A nanobody against an XRE-family antidote protein

The binder covers a largely helical surface of the target, an XRE-family plasmid maintenance system antidote protein from Alphaproteobacteria. This surface takes in the N-terminal tail, an early helix rich in charged residues, and a later loop and helix bearing aromatic and aliphatic side chains.

Target sequence: MVAVHPGRILKRELEARAMSANRLAIALRLPSGRITDILNGKRGISPETALRLGRYFGNEPRFWMNLQSTYELAVAEREIGEKIIAEITPDAA

Starting nanobody sequence: QVQLQESGGGLVQAGGSLRLSCAASGNTSSIYITGWYRQAPGKERELVASITDDGEADYADSVKGRFTISRDNAKNTVYLQMNSLKPEDTAVYYCAALASLSAVRLTSPGSPYHYWGQGTQVTVSS

The predicted pose of the binder on its target:
């Protein structure tokens, strides 16, 4: 699992476009604090944010949701993966 | 568009080493993350290692301490150095890249990676 917060990907897109977090927040009609928190890895990308980003950048909102879910699984696997392996026996095929 | 080509696979005895290469061509400046996945017969594809464009690496627990991912920006190539190989490492190894939105088309559902190589076979004999 890739353990990269989707805010890192969004930050790279803003850098490539020479766009500030504030300009993005205005364009998305979202509070600038929410955008800043996402970029700094303090907040995840919600379905609403994914829809607004998809509309703005012209991409499928699922792109952002896939980044978010992949990150969440990677973090969870890192934190509790060994415990789960120890506690749960796979169903025999 | 980005194209990825894996190389360096082959047959090696347990305890041996291989280095895989993932050469990128096309719009390579748009790549944010490059990763290595592997898929053994009858198993799901699993992430092995990843590296960001600024050099931050991450590894699956099963390969930590044995595998090293690195990049050579001048060659647009990402390497996977695989040491202390075990029979359990036998798989097809795939390179994958996540790129900027201007270079991206959605691919398979459930994966954030946009571009995939065709794979290279690694076989570790006991």
């Amino acid at each position: 699992m890739v353990a990269v917060h989707p805010g890192r990907i969004l930050k790279r897109e803003l850098e490539a476009r020479a766009m500030s977090a504030n300009r993005l927040a205005i364009a998305l009609r979202l509070p600038s604090g929410r955008i800043t928190d996402i970029l700094n890895g303090k907040r995840g990308i919600s379905p609403e944010t994914a829809l607004r980003l998809g509309r703005y950048f012209g991409n499928e909102p699922r792109f952002w949701m896939n980044l978010q879910s992949t990150y969440e699984l990677a973090v969870a696997e890192r934190e509790i993966g060994e415990k789960i392996i120890a506690e749960i026996t796979p169903d025999a095929a | 568009q980005v194209q990825l080509q894996e190389s360096g696979g082959g047959l090696v005895q347990a305890g041996g080493s291989l280095r895989l290469s993932c050469a990128a061509s096309g719009n390579t400046s748009s790549i944010y993350i490059t990763g290595w996945y592997r898929q053994a017969p009858g198993k799901e594809r699993e992430l092995v290692a990843s590296i960001t464009d600024d050099g931050e690496a991450d590894y699956a627990d099963s390969v930590k301490g044995r595998f090293t991912i690195s990049r050579d920006n001048a060659k647009n190539t990402v390497y996977l150095q695989m040491n202390s190989l075990k029979p359990e490492d036998t798989a097809v190894y795939y390179c994958a890249a996540l790129a900027s939105l201007s270079a991206v088309r959605l691919t398979s559902p459930g994966s954030p990676y946009h571009y995939w190589g065709q794979g290279t076979q690694v076989t570790v004999s006991s």

Residues are numbered sequentially along each chain, without an antibody numbering scheme. All structures and binding effects described here are computed, and none is measured. Each mutant is built on, and compared with, the best design so far, the incumbent.

1. The mutation is asparagine in place of Asp53, a CDR2 residue that forms a salt bridge with the target's Arg12. It is predicted to impair binding, and the starting design stays. The mutant has no reliable docking position. Asparagine keeps the size of aspartate but not its charge, so the likely cost is the lost attraction to the arginine.

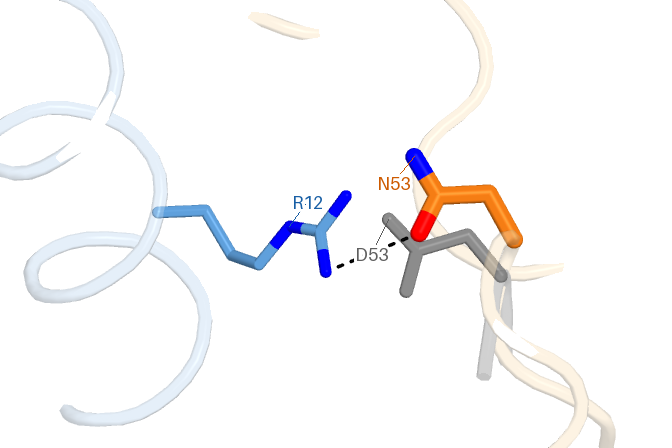
Asparagine in place of Asp53 beside the target's Arg12, with the old side chain gray, the new one orange and target residues blue. Throughout, dashed lines are the polar contacts of just the one model drawn; some don't hold up in repeat predictions, and the text doesn't count them.

2. This mutant has histidine in place of both Tyr32 and Leu101, leucine in place of Ser50 and threonine in place of Ser111. In CDR1, Tyr32 lies against the target's Ile9, Arg12 and Glu13, hydrogen-bonding to the glutamate. In CDR3, Leu101 nestles among target residues Glu13, Phe57, Asn59, Phe63 and Trp64, and its backbone bonds to Glu13. Ser50 and Ser111 only graze the target's Val2 and Asn66, respectively. Predicted affinity falls, and the binding mode becomes uncertain. A polar ring may suit the aromatic pocket poorly, but any of the four mutations could be responsible.

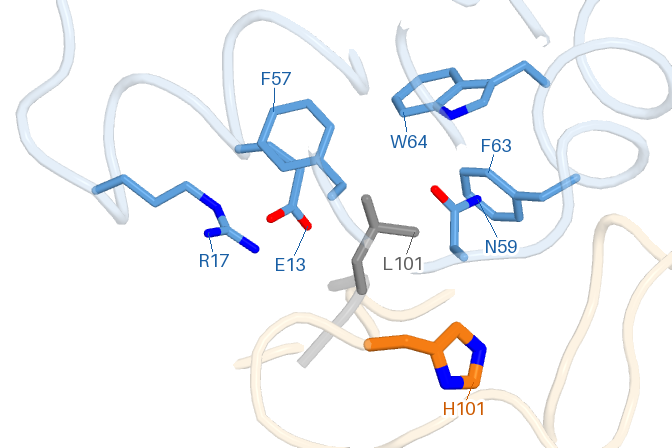
Histidine in place of Leu101, overlaid on the incumbent's pose, with target residues including Glu13, Phe57, Phe63 and Trp64.

3. Three mutations fall in CDR3: asparagine in place of the pocket residue Leu101, phenylalanine in place of Leu106, which rests on the target's Glu60, and tyrosine in place of Gly110, which skims the target's Asn66. The calculation disfavors the set and finds no dependable pose. Burying an amide among aromatic rings is plausibly costly, though the two bulky additions might also disturb the loop.

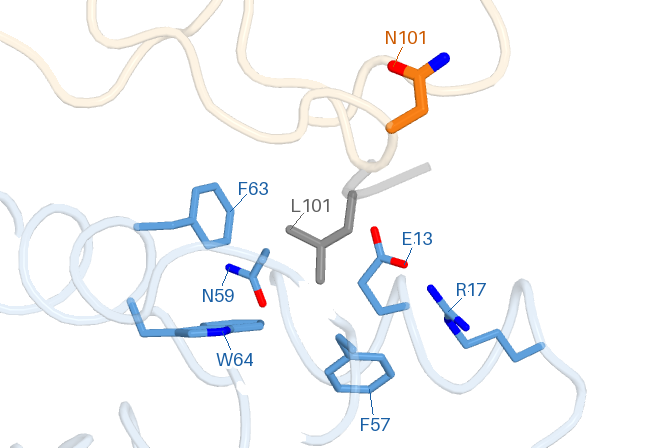
Asparagine in place of Leu101, overlaid on the incumbent's pose, with target residues including Phe57, Asn59, Phe63 and Trp64.

4. Here we have phenylalanine in place of Tyr32, threonine in place of Ser50 and lysine in place of Leu98. The first two sites meet the target's early helix and tail, while Leu98 in CDR3 sits against its Ile9, Phe63 and Leu67. The combination is expected to reduce affinity and cannot be docked with confidence. A charge on that nonpolar patch is a reasonable suspect, although its effect is not separated from the others.

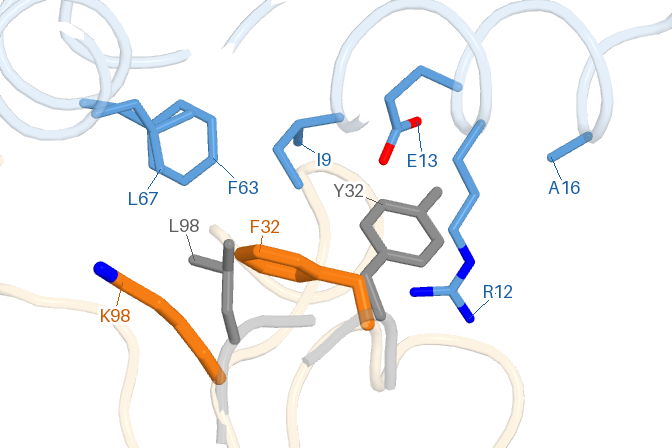
Phenylalanine in place of Tyr32 and lysine in place of Leu98, with the target's Ile9, Arg12, Glu13, Phe63 and Leu67.

5. The mutant carries tryptophan in place of Tyr32, isoleucine in place of Leu101, serine in place of Thr107 and proline in place of Ser108. Tyr32 and Leu101 occupy the early helix and the pocket, whereas the other two have no consistent target contact. Predicted affinity rises, and all four are carried forward. Trp32 covers the same target residues without the hydrogen bond to Glu13. Ile101 keeps the pocket contacts apart from the target's Trp64. Ser107 now brushes the target's Glu60 and Phe63, and Pro108 its Asn66. The binder's Lys64 also nears the like-charged target Arg78. A better-seated CDR3 could explain the gain, but no single mutation can yet be credited.

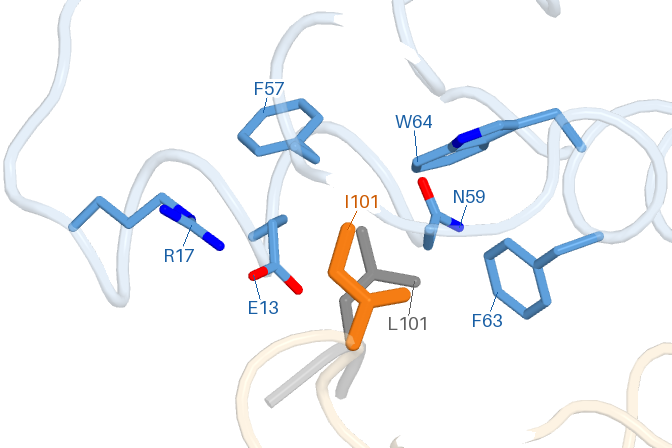
Isoleucine in place of Leu101, with the target's Glu13, Phe57, Asn59, Phe63 and Trp64.

6. The mutations are alanine in place of Ser50, asparagine in place of Thr52, and arginine in place of both Asp53 and Pro112. Ser50 and Thr52 lightly touch the target's Val2 and Arg8, Asp53 pairs with its Arg12, and Pro112 lies on its Asn66 and Leu67. They are predicted to impair binding severely, with no trustworthy pose remaining. Arg53 would face another arginine, so repulsion is a likely contributor, in keeping with mutant 1.

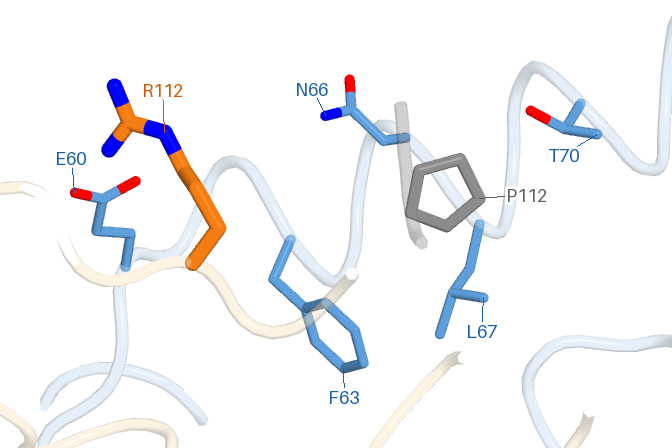
Arginine in place of Pro112, overlaid on the incumbent's pose, with target residues including Asn66, Leu67 and Thr70.

7. This mutant puts asparagine in place of Ser50, serine in place of Thr52 and glycine in place of Leu106. The first two make only their glancing contacts with the target's Val2 and Arg8, and Leu106 has no stable partner in the incumbent. The calculation favors the trio, which becomes the incumbent. Asn50 lies against the target's Val2 and hydrogen-bonds to its backbone, Ser52 bonds to its Arg8, and Gly106 just reaches its Glu60. The new bonds may outweigh two losses: binder Ile33 leaves target Ile9, and binder Asp58 gives up a salt bridge with target Arg78.

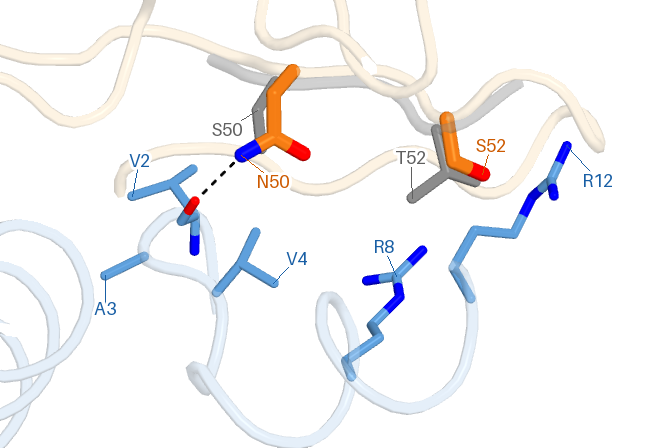
Asparagine in place of Ser50 and serine in place of Thr52, with the target's Val2, Ala3, Val4, Arg8 and Arg12.

8. The single mutation is valine in place of Ala99, a CDR3 residue with no persistent target contact. It is expected to enhance affinity and is kept. Valine makes no persistent contact either, but other binder residues shift. Trp32 trades the target's Ile9 for Ala16, Ile33 regains Ile9, and the Ser107 backbone bonds to the target's Glu60. The effect is presumably indirect, through the shape of the loops.

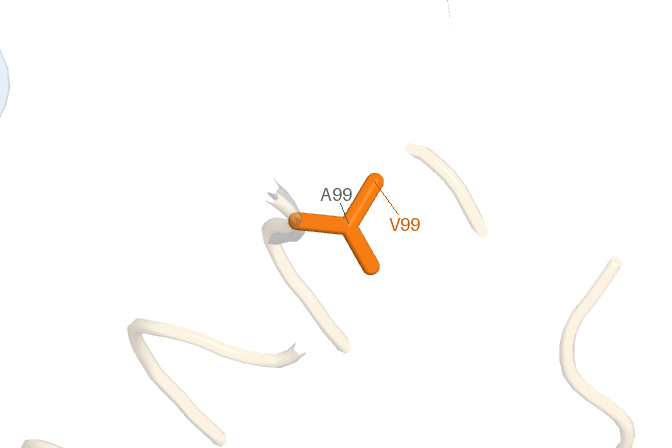
Valine in place of Ala99, with no target residue near enough to be drawn.

9. Next comes aspartate in place of Gly110, which is in marginal contact with the target's Asn66. This is predicted to improve binding, and the mutant takes over as incumbent. The local contact stays marginal, yet binder Arg105 gains a hydrogen bond to the backbone of target Gly58, and binder Asp58 settles against target Val2. Aspartate may help organize CDR3, though its own contacts do not explain the gain.

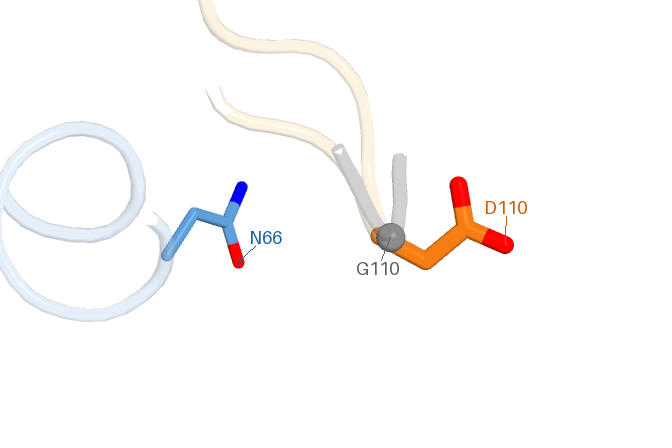
Aspartate in place of Gly110, with the target's Asn66.

10. This mutant has tyrosine in place of Arg105, which lies along the target's Gly58, bonds to that residue's backbone and pairs its own main chain with that of target Glu60. Predicted affinity falls sharply. Tyrosine finds no lasting contact. Binder Pro109 gains a backbone bond to target Asn66, but binder Ile33, Asp61 and Leu98 lose target Ile9, Arg78 and Phe63, respectively. The long hydrogen-bond donor seems to anchor CDR3 in a way the ring cannot.

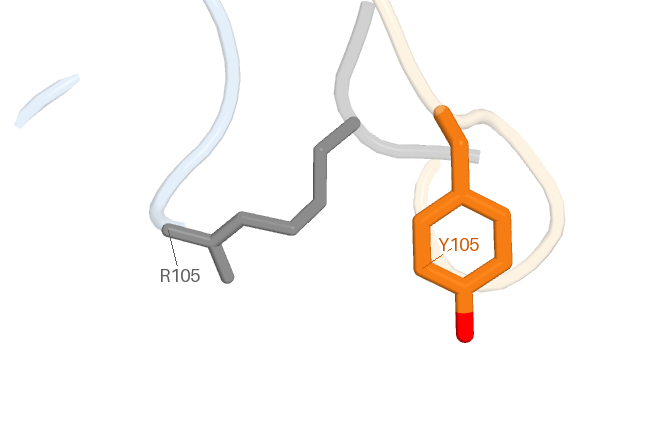
Tyrosine in place of Arg105, with the incumbent overlaid on the mutant's pose and no target residue near enough to be drawn.

11. The mutations are threonine in place of Ser52, alanine in place of Ser102 and leucine in place of Ser107. Ser52 bonds to the target's Arg8, and Ser102 grazes its Glu13 and Arg17. Ser107 is by now tucked against target Glu60, Arg62 and Phe63, with hydrogen bonds to Glu60, the Phe63 backbone and Asn66. The calculation strongly disfavors this mutant. Thr52 and Leu107 keep only faint contacts, and Ala102 has none of note. Binder Asp58 recovers its salt bridge, but binder Asn50, Asp61 and Ser100 lose their polar links to the target. Leucine probably cannot replace a small hydroxyl in so close a network, though the blame may be shared.

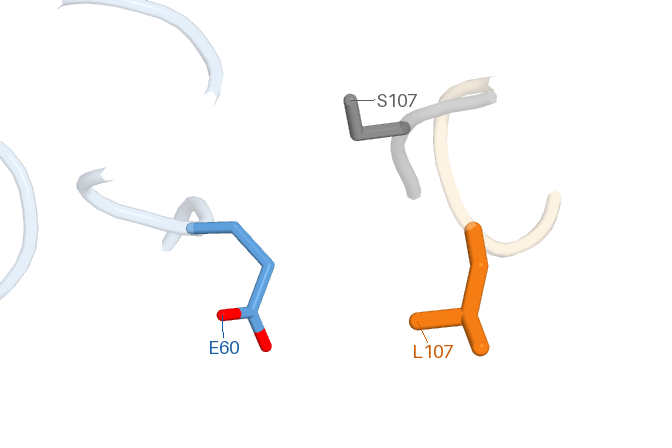
Leucine in place of Ser107 near the target's Glu60, with the incumbent overlaid on the mutant's pose.

12. With leucine in place of Ile101, the original residue returns to a site touching the target's Glu13, Phe57, Asn59 and Phe63. A large drop in affinity is predicted. Leucine restores the contact with target Trp64 and the backbone bond to Glu13. However, binder Arg105 loses its main-chain pairing with target Glu60, and binder Ser107 loses target Arg62 and its bond to Phe63. The beta-branched isoleucine apparently supports the rest of the loop better, which matters more than the extra pocket contacts.

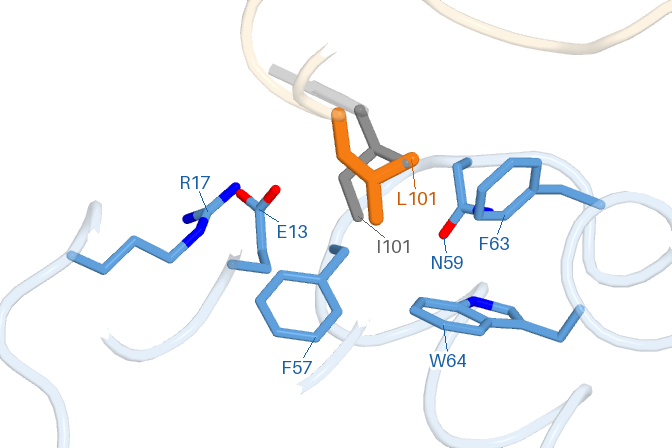
Leucine in place of Ile101, with the target's Glu13, Phe57, Asn59, Phe63 and Trp64.

13. Another reversion puts serine in place of Pro108, whose backbone now hydrogen-bonds to the target's Asn66. It is expected to reduce affinity substantially. Serine merely brushes target Glu60 and Phe63, while binder Trp32, Ser100 and Ile101 lose target Ala16, Glu13 and Phe63, respectively. Such scattered losses suggest that the proline's rigidity holds CDR3 in its binding shape.

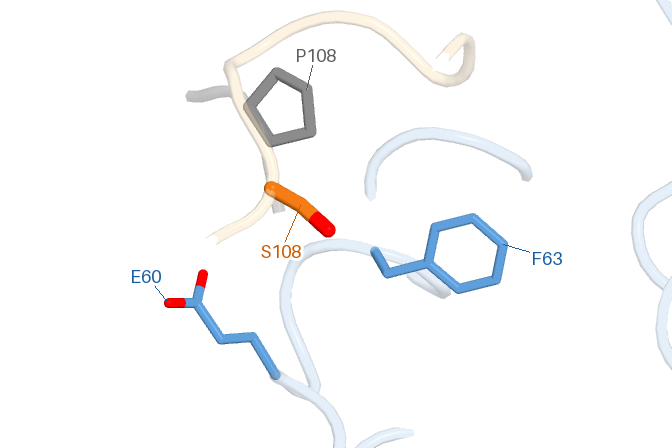
Serine in place of Pro108, with the target's Glu60 and Phe63.

14. The mutation is serine in place of Asp110, which only skims the target's Asn66. It is predicted to impair binding markedly. Serine touches Asn66 just as lightly, and binder Asp58 gains a bond to the backbone of target Val2, but binder Arg105 loses its bond to target Gly58. That bond appears with aspartate and with neither glycine nor serine, so the carboxylate may help position the arginine.

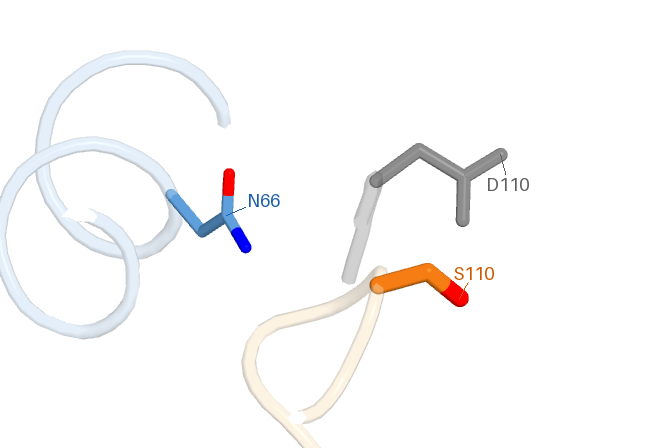
Serine in place of Asp110, with the target's Asn66.

15. This mutant combines threonine in place of Asn50, tryptophan in place of Asp58 and glycine in place of Leu98. Asn50 and Asp58 both engage the target's Val2, and Leu98 rests on its Ile9 and Phe63. Predicted affinity falls steeply, and no convincing pose emerges. A disturbed grip on the tail and a gap over the nonpolar patch could both contribute.

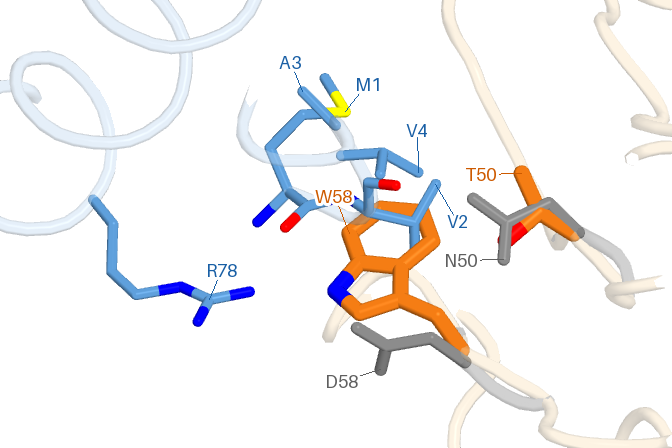
Tryptophan in place of Asp58 and threonine in place of Asn50, overlaid on the incumbent's pose, with the target's Met1 to Val4 and Arg78.

16. Here the mutations are serine in place of both Asp53 and Ile101, and glycine in place of Ser107. These sites supply the salt bridge to target Arg12, the pocket side chain and the bonds around target Glu60 and Asn66. The set is heavily disfavored by the calculation, and the binder cannot be placed reliably. Each mutation removes an interacting group, so their shares cannot be told apart.

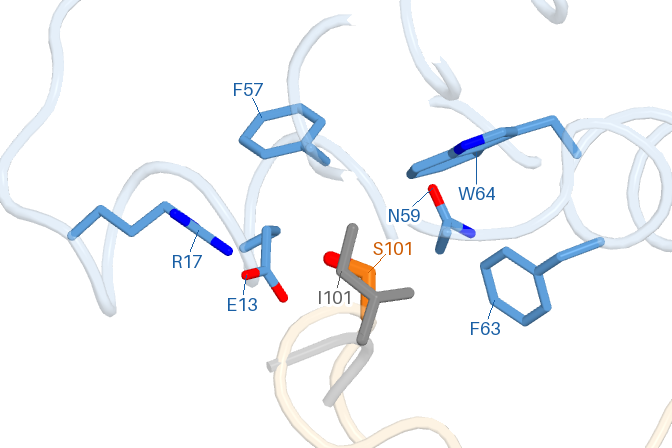
Serine in place of Ile101, overlaid on the incumbent's pose, with target residues including Glu13, Phe57, Asn59 and Phe63.

The best design overall is mutant 9, which accumulates the mutations of mutants 5, 7, 8 and 9. It has a confidently modelled interface and is predicted to bind far better than the starting nanobody.

Final sequence: QVQLQESGGGLVQAGGSLRLSCAASGNTSSIWITGWYRQAPGKERELVANISDDGEADYADSVKGRFTISRDNAKNTVYLQMNSLKPEDTAVYYCAALVSISAVRGSPPDSPYHYWGQGTQVTVSS

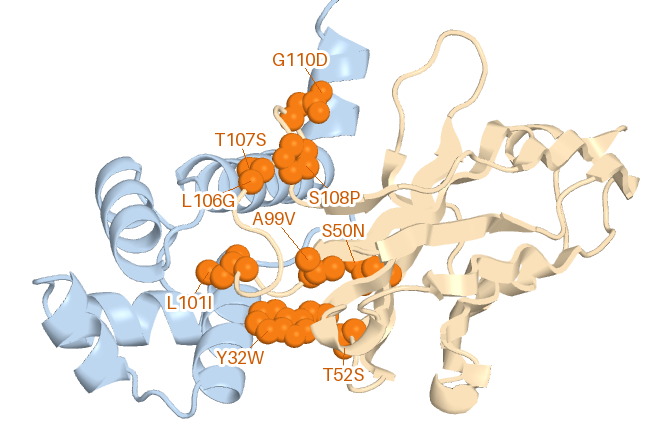
The final complex, with the target pale blue, the binder pale orange and side chains that differ from the start as orange spheres.

Against the target's Arg8 and Arg12, the predictions favor acidic partners, binder Glu56 and Asp53, with Ser52 adding a hydrogen bond and Trp32 covering the helix. Binder Asn50 holds the backbone of the target's tail. The nonpolar surface around target Ile9, Phe57 and Phe63 takes aliphatic side chains, binder Ile33, Leu98 and Ile101, with isoleucine preferred to leucine at 101. The target's stretch from Gly58 to Asn66 offers hydrogen bonds, best met here by binder Arg105 and the small Ser107. Binder Val99, Pro108 and Asp110 are favored too, probably for shaping CDR3. The predictions argue against removing the charge at binder position 53, an aromatic ring at 105, and serine at 108 or 110. Less certainly, since these come only in combinations, they discourage polar residues at 101, lysine or glycine at 98, and departures from serine at 107.